Engineer: The target is heme exporter protein CcmA from Desulfovibrio: MLQLVRVAKTYGVKVIFKDVSCAFAPGSVSLLVGGNGAGKSTLMRVMAGLSRPSAGEARLADNVRVGYLGHATFLYPGLTAMENLAFWRDACGLALSRKDIMAALERVGLEAHAQERAGVFSRGMAQRLNLARILMQEPSLLLLDEPGTGLDASSLALLRREVAEARSRDACVILISHDLAGDAPLADRLLALDGRRLAYDGPPAGYRPAGATAAPDKATDAATDSASGNAPANTADNDAAKAAAAMAHDASENPPDSAHEGRHDSGQASRHECGQEKACSAENSGTNGDASQGGPQCCA

The starting minibinder is: MKSKEEIIKEFIQFLSMHYEFFKQWVSINLNRAIQKDSKESIEKFAKELAELIKRLAKLVEKRAKRTIKELEKA

Structure prediction before any mutation:
Amino acid sequence: MLQLVRVAKTYGVKVIFKDVSCAFAPGSVSLLVGGNGAGKSTLMRVMAGLSRPSAGEARLADNVRVGYLGHATFLYPGLTAMENLAFWRDACGLALSRKDIMAALERVGLEAHAQERAGVFSRGMAQRLNLARILMQEPSLLLLDEPGTGLDASSLALLRREVAEARSRDACVILISHDLAGDAPLADRLLALDGRRLAYDGPPAGYRPAGATAAPDKATDAATDSASGNAPANTADNDAAKAAAAMAHDASENPPDSAHEGRHDSGQASRHECGQEKACSAENSGTNGDASQGGPQCCA
Amino acid sequence: MKSKEEIIKEFIQFLSMHYEFFKQWVSINLNRAIQKDSKESIEKFAKELAELIKRLAKLVEKRAKRTIKELEKA
């Protein structure tokens, strides 16, 4: 489904990570963990095809439909929930009716709010709407960048249920988590970025977070307390936002422009015009028989 | 009820998101076409790009007409 072969990513002289090799199968849930600035979001953007690796290869199988939920929201605050999903249906060329859009809202518990403007939504409601936007595209690879941050318990439970359901539909889920204990029960696998490398790849039960064991410089890690210890990588917020935008070139979230880390690359609608194979005409829509192929592979 | 300033701000937000979506779509689908590196994959990308541009142009046109009507009322 997705394969990384000796992937590296750099911005100027700054190495974000190197020599990352891993492969992901359908019907799996993987956690991606690491300290702030370890390059988790950068790696996920490479997985999504939003950013090219600086070395190595990121290989995505032809028929994979990517759904990416990043930090920036792709919701129009002046439009209702219903109007937001209708817009993204049209932009992605999905063959979904108004009833199908309402069903997408019901799935995430927003049916009673369908006619309310997204701009008045709580963070939990906005994330539910973002999730509906992504899920209505029927992704086979679901990439979630800290999707639970700031959510109340009910929205977290919904998110975790949807991850489990994606797995049961044979989708591949990769989840950047800040709540390892809460998310580990969902996962088959955990990948840890540390030291600019993939330092762990295995069962969640075998993972030992930094600071939980005899790290020789433990005092340093603990003292820097996750809050700021990784200075170089940490201006990374700015840096990751700006570097992803300014140096990365990729069409996804460059640049914050005057925008700040609004991370508008998040949740861009993927296009799945293969929505039910309207096979009615294979000519230009042409599919070349592969409309389903990634079609539309707009993970964006 | 909206001021002209609010109406313009909403249209600029719409255009900004439209542009970000377009950039992401191009990045993903061009990178896939390059990875496959065949005449067929390049032709498929070009066709899909043309279809995307048509859909986005329709959405921009609809939004612009709505914005003009709102400005006339404000």
């Amino acid at each position: 489904m997705l394969q990384l072969v000796r992937v590296a990513k750099t911005y100027g002289v700054k190495v974000i990570f190197k020599d990352v090799s891993c492969a992901f199968a359908p019907g799996s849930v993987s956690l991606l963990v690491g300290g702030n600035g370890a390059g988790k979001s950068t790696l996920m953007r490479v997985m999504a095809g939003l950013s090219r690796p600086s070395a190595g290869e990121a290989r995505l199988a032809d028929n994979v439909r990517v759904g990416y939920l990043g930090h920036a929201t792709f919701l129009y605050p002046g439009l209702t929930a219903m109007e937001n999903l209708a817009f993204w249906r049209d932009a992605c060329g999905l063959a979904l009716s108004r009833k199908d859009i309402m069903a997408a809202l019901e799935r995430v518990g927003l049916e009673a709010h369908a006619q309310e403007r997204a701009g008045v939504f709580s963070r939990g409601m906005a994330q539910r709407l973002n999730l509906a936007r992504i899920l209505m595209q029927e992704p086979s690879l679901l990439l979630l960048d800290e999707p639970g941050t700031g959510l109340d318990a009910s929205s977290l439970a919904l998110l975790r249920r949807e991850v489990a359901e994606a797995r049961s539909r044979d989708a591949c889920v990769i989840l950047i988590s800040h709540d390892l204990a809460g998310d580990a029960p969902l996962a088959d696998r955990l990948l840890a970025l540390d030291g600019r490398r993939l330092a762990y790849d295995g069962p969640p039960a075998g993972y030992r977070p930094a600071g939980a064991t005899a790290a020789p410089d433990k005092a340093t890690d603990a003292a820097t307390d996750s809050a700021s210890g990784n200075a170089p990588a940490n201006t990374a917020d700015n840096d990751a936002a700006k570097a992803a935008a300014a140096m990365a070139h990729d069409a996804s979230e460059n640049p914050p422009d005057s925008a700040h880390e609004g991370r508008h690359d998040s949740g861009q609608a993927s296009r799945h015009e293969c929505g039910q194979e309207k096979a009615c005409s294979a000519e230009n829509s042409g599919t070349n028989g592969d409309a389903s192929q990634g079609g539309p592979q707009c993970c964006a | 009820m909206k001021s002209k300033e609010e109406i313009i701000k909403e249209f600029i937000q719409f255009l900004s998101m439209h542009y970000e979506f377009f950039k992401q779509w191009v990045s993903i689908n061009l990178n896939r076409a390059i990875q496959k590196d065949s005449k067929e994959s390049i032709e498929k990308f070009a066709k899909e790009l043309a279809e995307l541009i048509k859909r986005l142009a329709k959405l921009v046109e609809k939004r612009a007409k709505r914005t003009i009507k709102e400005l006339e009322k404000a």

Analyst: All structures and effects here are computed predictions, and no binding has been measured.

Engineer: What happens with R32K in the binder's first helix and E48P in its second?

Analyst: The design is predicted to bind worse. Arg32 lies against target Leu60 and hydrogen bonds to the backbone of Ala61 and Val64, while Glu48 has no steady contact. The mutant cannot be placed reliably. Lysine may lose those bonds, or proline may disrupt the helix.

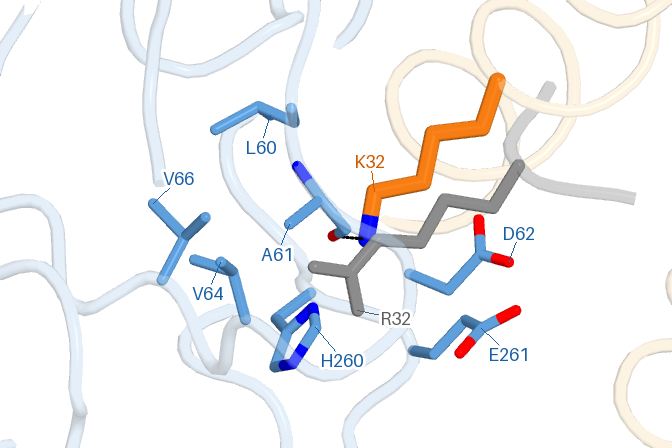
R32K near target Leu60, Ala61 and Val64, with the old side chain gray, the new one orange and target residues blue. Only one of the repeated predictions is pictured each time, with dashes for its possible hydrogen bonds; the text follows the consensus of the predictions, so the two can differ.

Engineer: What about R55H and R66I, both in the second helix?

Analyst: Computed binding goes down. Arg55 hydrogen bonds to the target's Ala91 backbone and touches Gly93, whereas Arg66 only grazes target Leu79. Arg55 seems the greater loss, but no dependable pose emerges to show it.

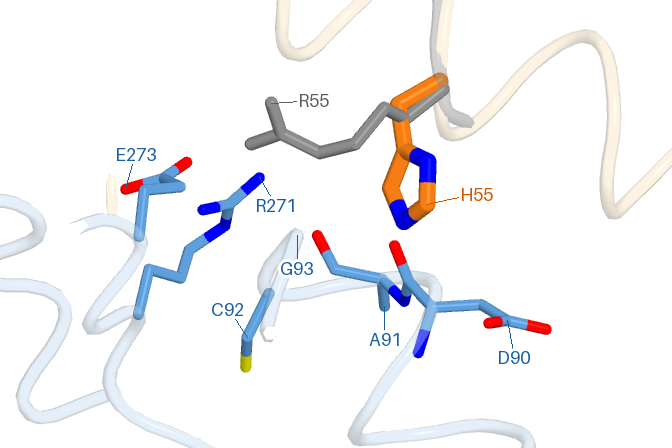
R55H laid onto the earlier pose, beside target Ala91 and Gly93.

Engineer: And E20D with F21W, in the first helix?

Analyst: Predicted affinity is higher, so this becomes the parent sequence. Phe21's contacts include target Trp88, Ala91 and Cys92; in a shifted pose, Trp21 rests against target Phe74 and Trp88. Either acid at binder position 20 only brushes Phe74. The larger ring plausibly suits this aromatic patch, though its effect is not isolated.

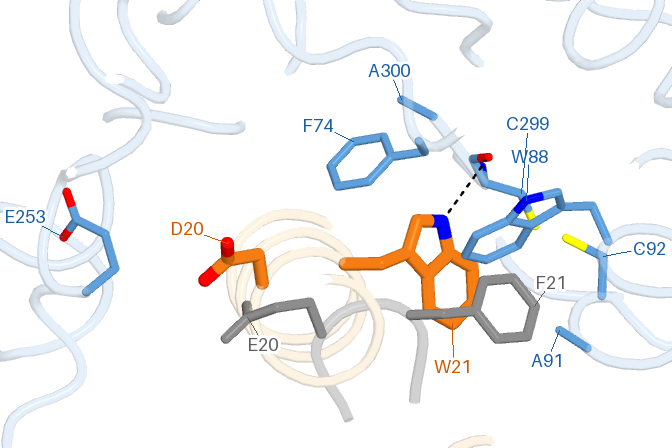
F21W and E20D with target Phe74, Trp88, Ala91 and Cys92.

Engineer: How do L52I and L59K fare in the second helix?

Analyst: They are computed to be unfavorable. Leu59 nestles against target Phe87, Asp90 and Ala91, and Leu52 grazes Ala91, but neither replacement holds a contact. The binder shifts, gaining contacts through Met17 and Asp20 while losing Phe14's packing. Lysine may be too polar for this largely greasy patch.

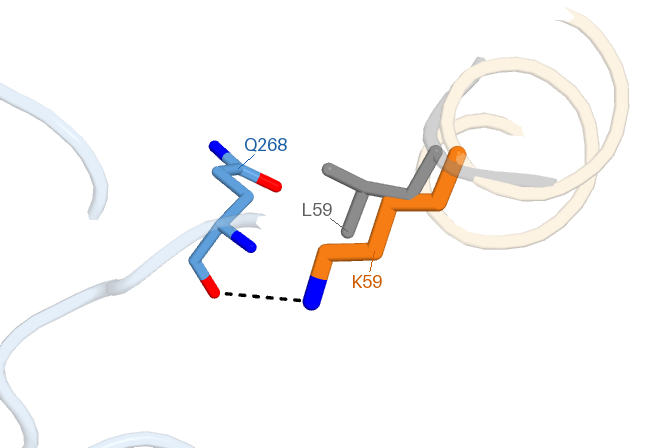
L59K with target Gln268, the old binder laid onto the new pose.

Engineer: What do Q13D and N31L do in the first helix?

Analyst: They are predicted to be harmful. Leu31 keeps Asn31's contact with target Arg52, but its side chain cannot make the hydrogen bond to the target's Gly49 backbone. Asp13 loses Gln13's faint contacts, including target Pro77. The missing bond is the likelier cause.

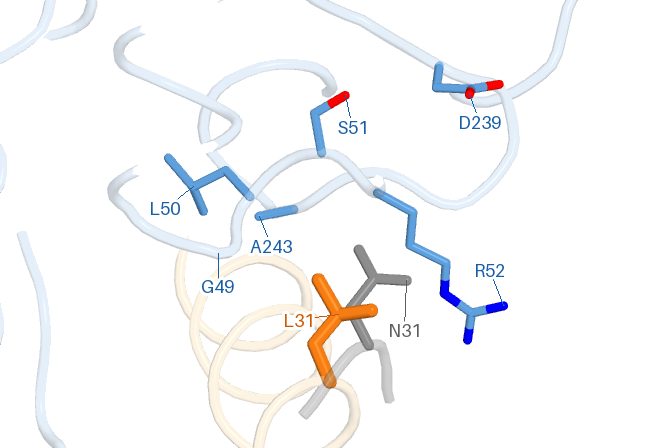
N31L beside target Gly49 and Arg52.

Engineer: And F14Y alone, in the same helix?

Analyst: Predicted affinity is lower. Both rings sit against target Tyr76 and Phe87, so the contacts don't explain it. The pose shifts, and the added hydroxyl may be awkward to accommodate.

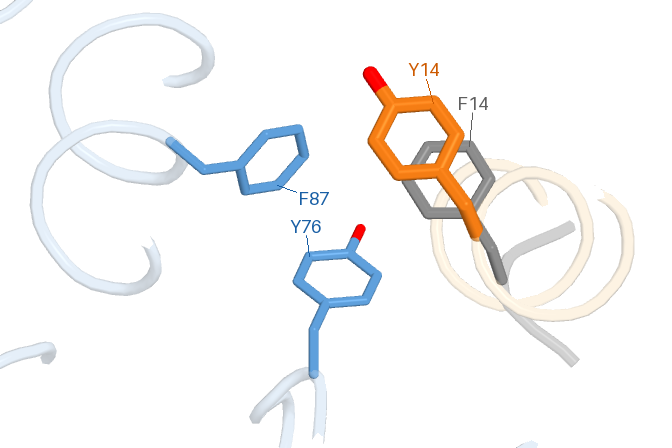
F14Y with target Tyr76 and Phe87.

Engineer: What comes of E10A with R32M?

Analyst: This first-helix pair is predicted to bind worse. Binder position 10 has no steady contact either way. Met32 still touches target Leu60 but lacks arginine's hydrogen bonds to the Ala61 and Val64 backbone. A bond gained between binder Ser27 and target Gly49 apparently fails to compensate.

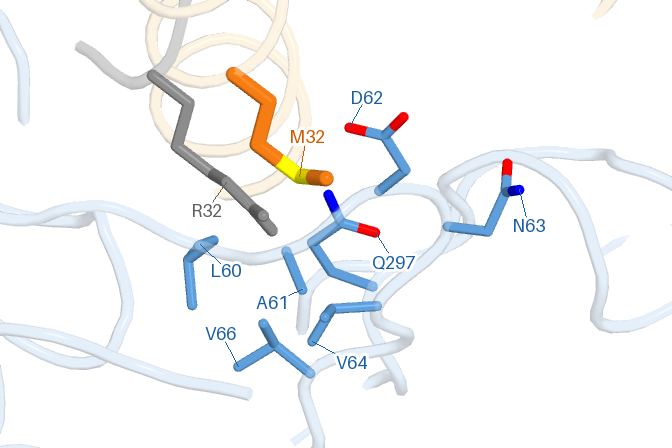
R32M near target Leu60, Ala61 and Val64.

Engineer: What about N31D?

Analyst: Computed binding drops sharply, and the binder has no reliable placement. Asparagine's amide can donate a hydrogen bond to the target's Gly49 backbone, whereas aspartate cannot. That probably matters more than any attraction to target Arg52.

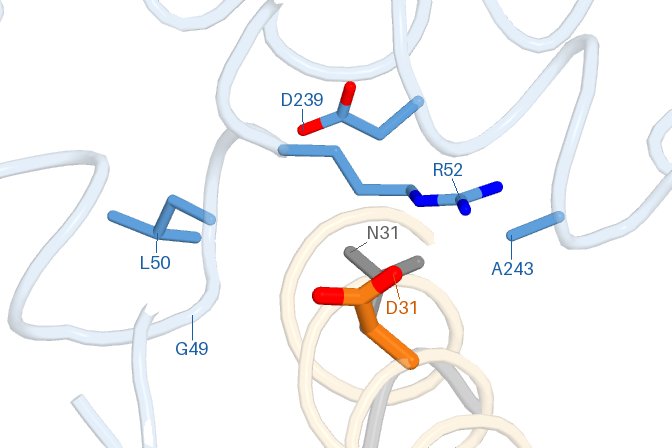
N31D laid onto the earlier pose, near target Gly49 and Arg52.

Engineer: And R55H by itself?

Analyst: It is predicted to bind far worse, with no trustworthy pose. Histidine is shorter than arginine and mostly uncharged, so it probably cannot reproduce the bond to the target's Ala91 backbone or the contact with Gly93.

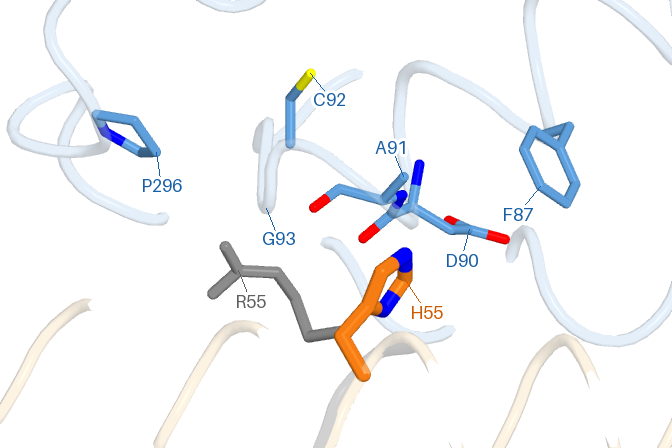
R55H laid onto the earlier pose, with target Asp90, Ala91 and Gly93.

Engineer: How about F14M with K73L, near the binder's C-terminus?

Analyst: The pair is predicted to be harmless but no improvement, so the parent sequence stays. Met14 keeps target Tyr76 and loses Phe87, while binder position 73 remains out of steady contact. Binder His18 gains a hydrogen bond to Tyr76, which may offset the loss.

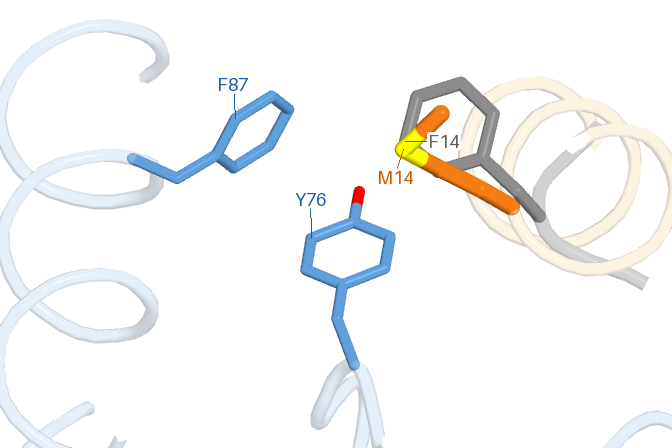
F14M with target Tyr76 and Phe87.

Engineer: What does I28M do in the first helix?

Analyst: Computed binding goes up, and it joins the parent sequence. Ile28 touches target Leu50, whereas Met28 also reaches Val66. The longer, flexible chain seems to fill this hydrophobic site better. The shifted pose also brings binder Leu56 against target Ala91.

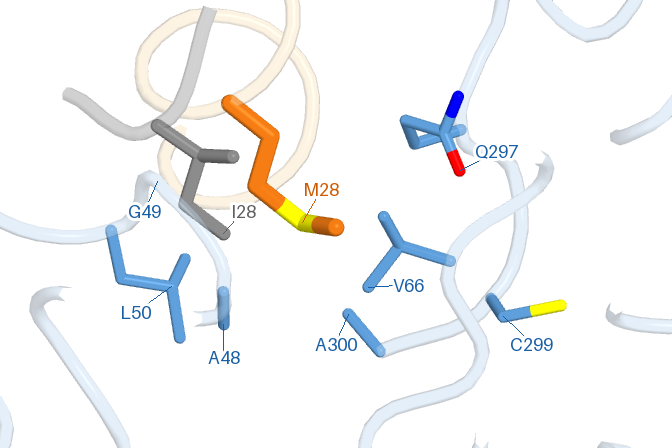
I28M near target Ala48, Leu50 and Val66.

Engineer: And F14V?

Analyst: It is computed to be unfavorable. Val14 retains target Tyr76 but loses Phe87, and binder Leu56 leaves target Ala91. The methionine design also loses Phe87 without a net penalty, so valine's short, branched shape or the lack of a compensating bond may matter.

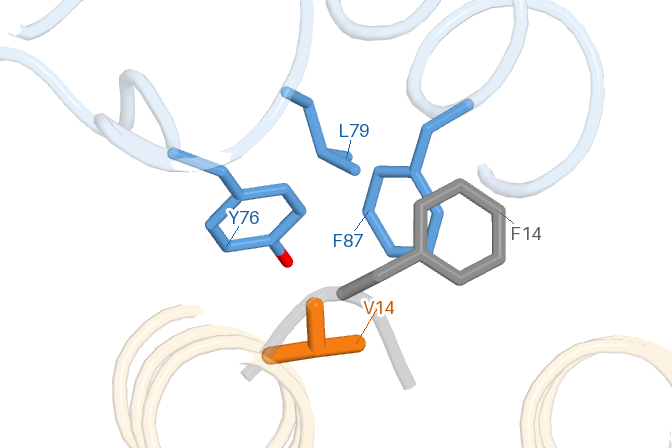
F14V with target Tyr76, Leu79 and Phe87.

Engineer: What about M17I and R66K, one in each helix?

Analyst: The design is predicted to bind better and becomes the parent sequence. Ile17 keeps Met17's contacts with target Phe74 and Tyr76 but drops Leu75. Lys66 preserves the salt bridge that Arg66 now makes with target Glu83. These contacts show no obvious gain, though the shifted pose adds a salt bridge between binder Glu10 and target Arg117. Neither mutation can be credited alone.

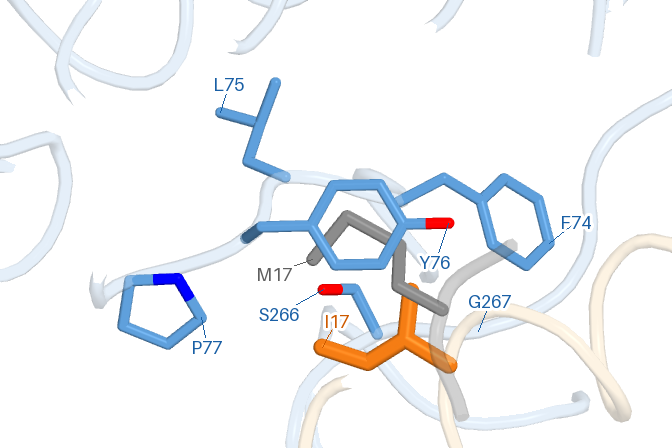
M17I beside target Phe74, Leu75 and Tyr76.

Engineer: How do Q24R and L56I fare, again one per helix?

Analyst: Predicted affinity is lower. Arg24 keeps Gln24's contacts with target Leu50 and Phe74 but loses Ala300, and Ile56 loses Leu56's contact with target Ala91. These losses may outweigh binder His18 meeting target Phe87 and binder Lys2 escaping the like charge of target Arg117.

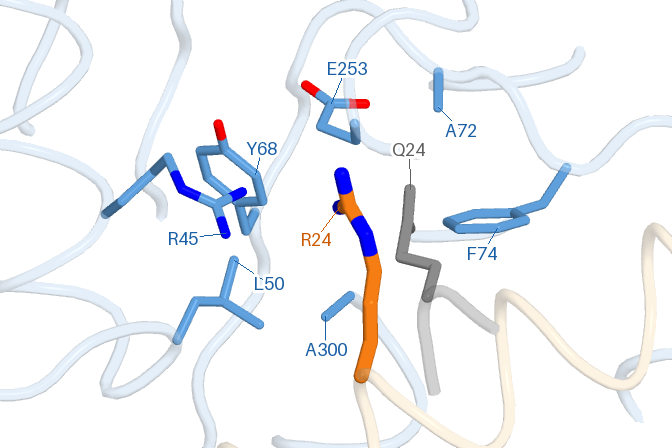
Q24R with target Leu50, Phe74 and Ala300.

Engineer: And W25E with N31I, in the first helix?

Analyst: They are predicted to be very harmful. Trp25 rests on target Cys298, which Glu25 only skims. Ile31 touches target Leu50, Ser51 and Arg52 but lacks the bond to Gly49. New contacts through binder Trp21 and Gln35 don't rescue the design. This fits a need for Asn31, although losing the large ring may contribute.

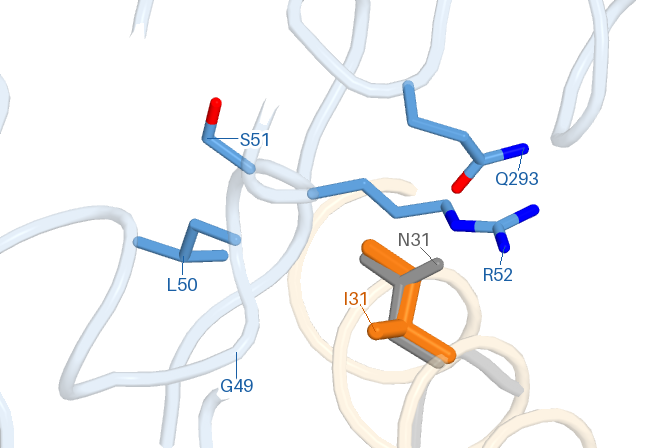
N31I near target Gly49, Leu50, Ser51 and Arg52, the old binder laid onto the new pose.

Engineer: What does H18T do in that helix?

Analyst: It is computed to be favorable and is kept. His18 only brushes target Tyr76 and Phe87, whereas Thr18 hydrogen bonds to Tyr76 in a shifted pose. A compact side chain with a hydroxyl probably fits more readily beside these rings.

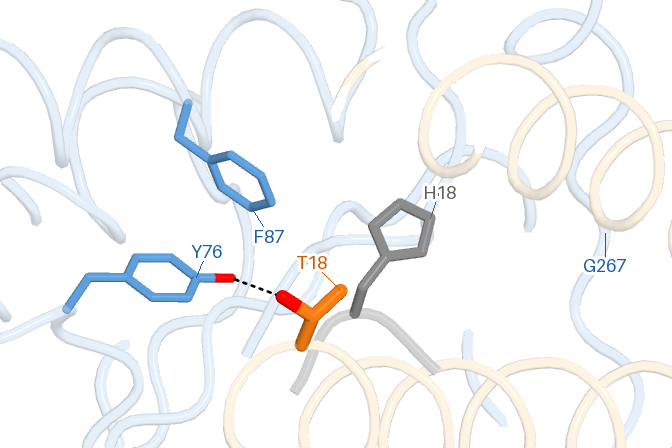
H18T with target Tyr76 and Phe87.

Engineer: Which design is best overall?

Analyst: The one carrying M17I, H18T, E20D, F21W, I28M and R66K. It is predicted to bind far better than the start, with a confidently modelled interface. Its sequence is: MKSKEEIIKEFIQFLSITYDWFKQWVSMNLNRAIQKDSKESIEKFAKELAELIKRLAKLVEKRAKKTIKELEKA

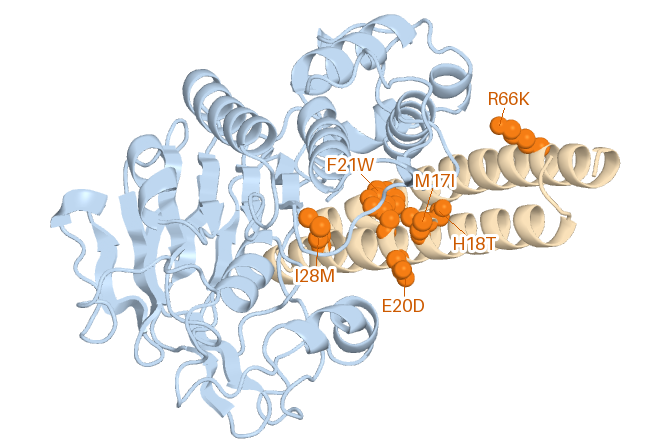
The final complex, with the target pale blue, the binder pale orange and side chains that differ from the start as orange spheres.

Engineer: What does this target want from a binder?

Analyst: The predictions favor a hydrophobic face: binder Phe14, Ile17 and Trp21 against the target's aromatic Phe74, Tyr76, Phe87 and Trp88, a long, flexible Met28 reaching target Leu50 and Val66, and Leu59 against target Phe87 and Ala91.

They also favor hydrogen bond donors facing the target's backbone, with binder Asn31 bonding to Gly49, Arg32 to Ala61 and Val64, Arg55 to Ala91, and Gln24 to Ala300. Binder Thr18 offers a small polar partner for target Tyr76, while binder Glu10, Lys36 and Lys66 pair with target Arg117, Asp62 and Glu83, respectively.

The predictions argue most clearly against aspartate at binder position 31 and histidine at 55, then tyrosine or valine at 14. Less certainly, because those mutations come in pairs, they disfavor replacing Arg32, a hydrophobic residue at 31, a charge at 24, 25 or 59, and proline within the second helix.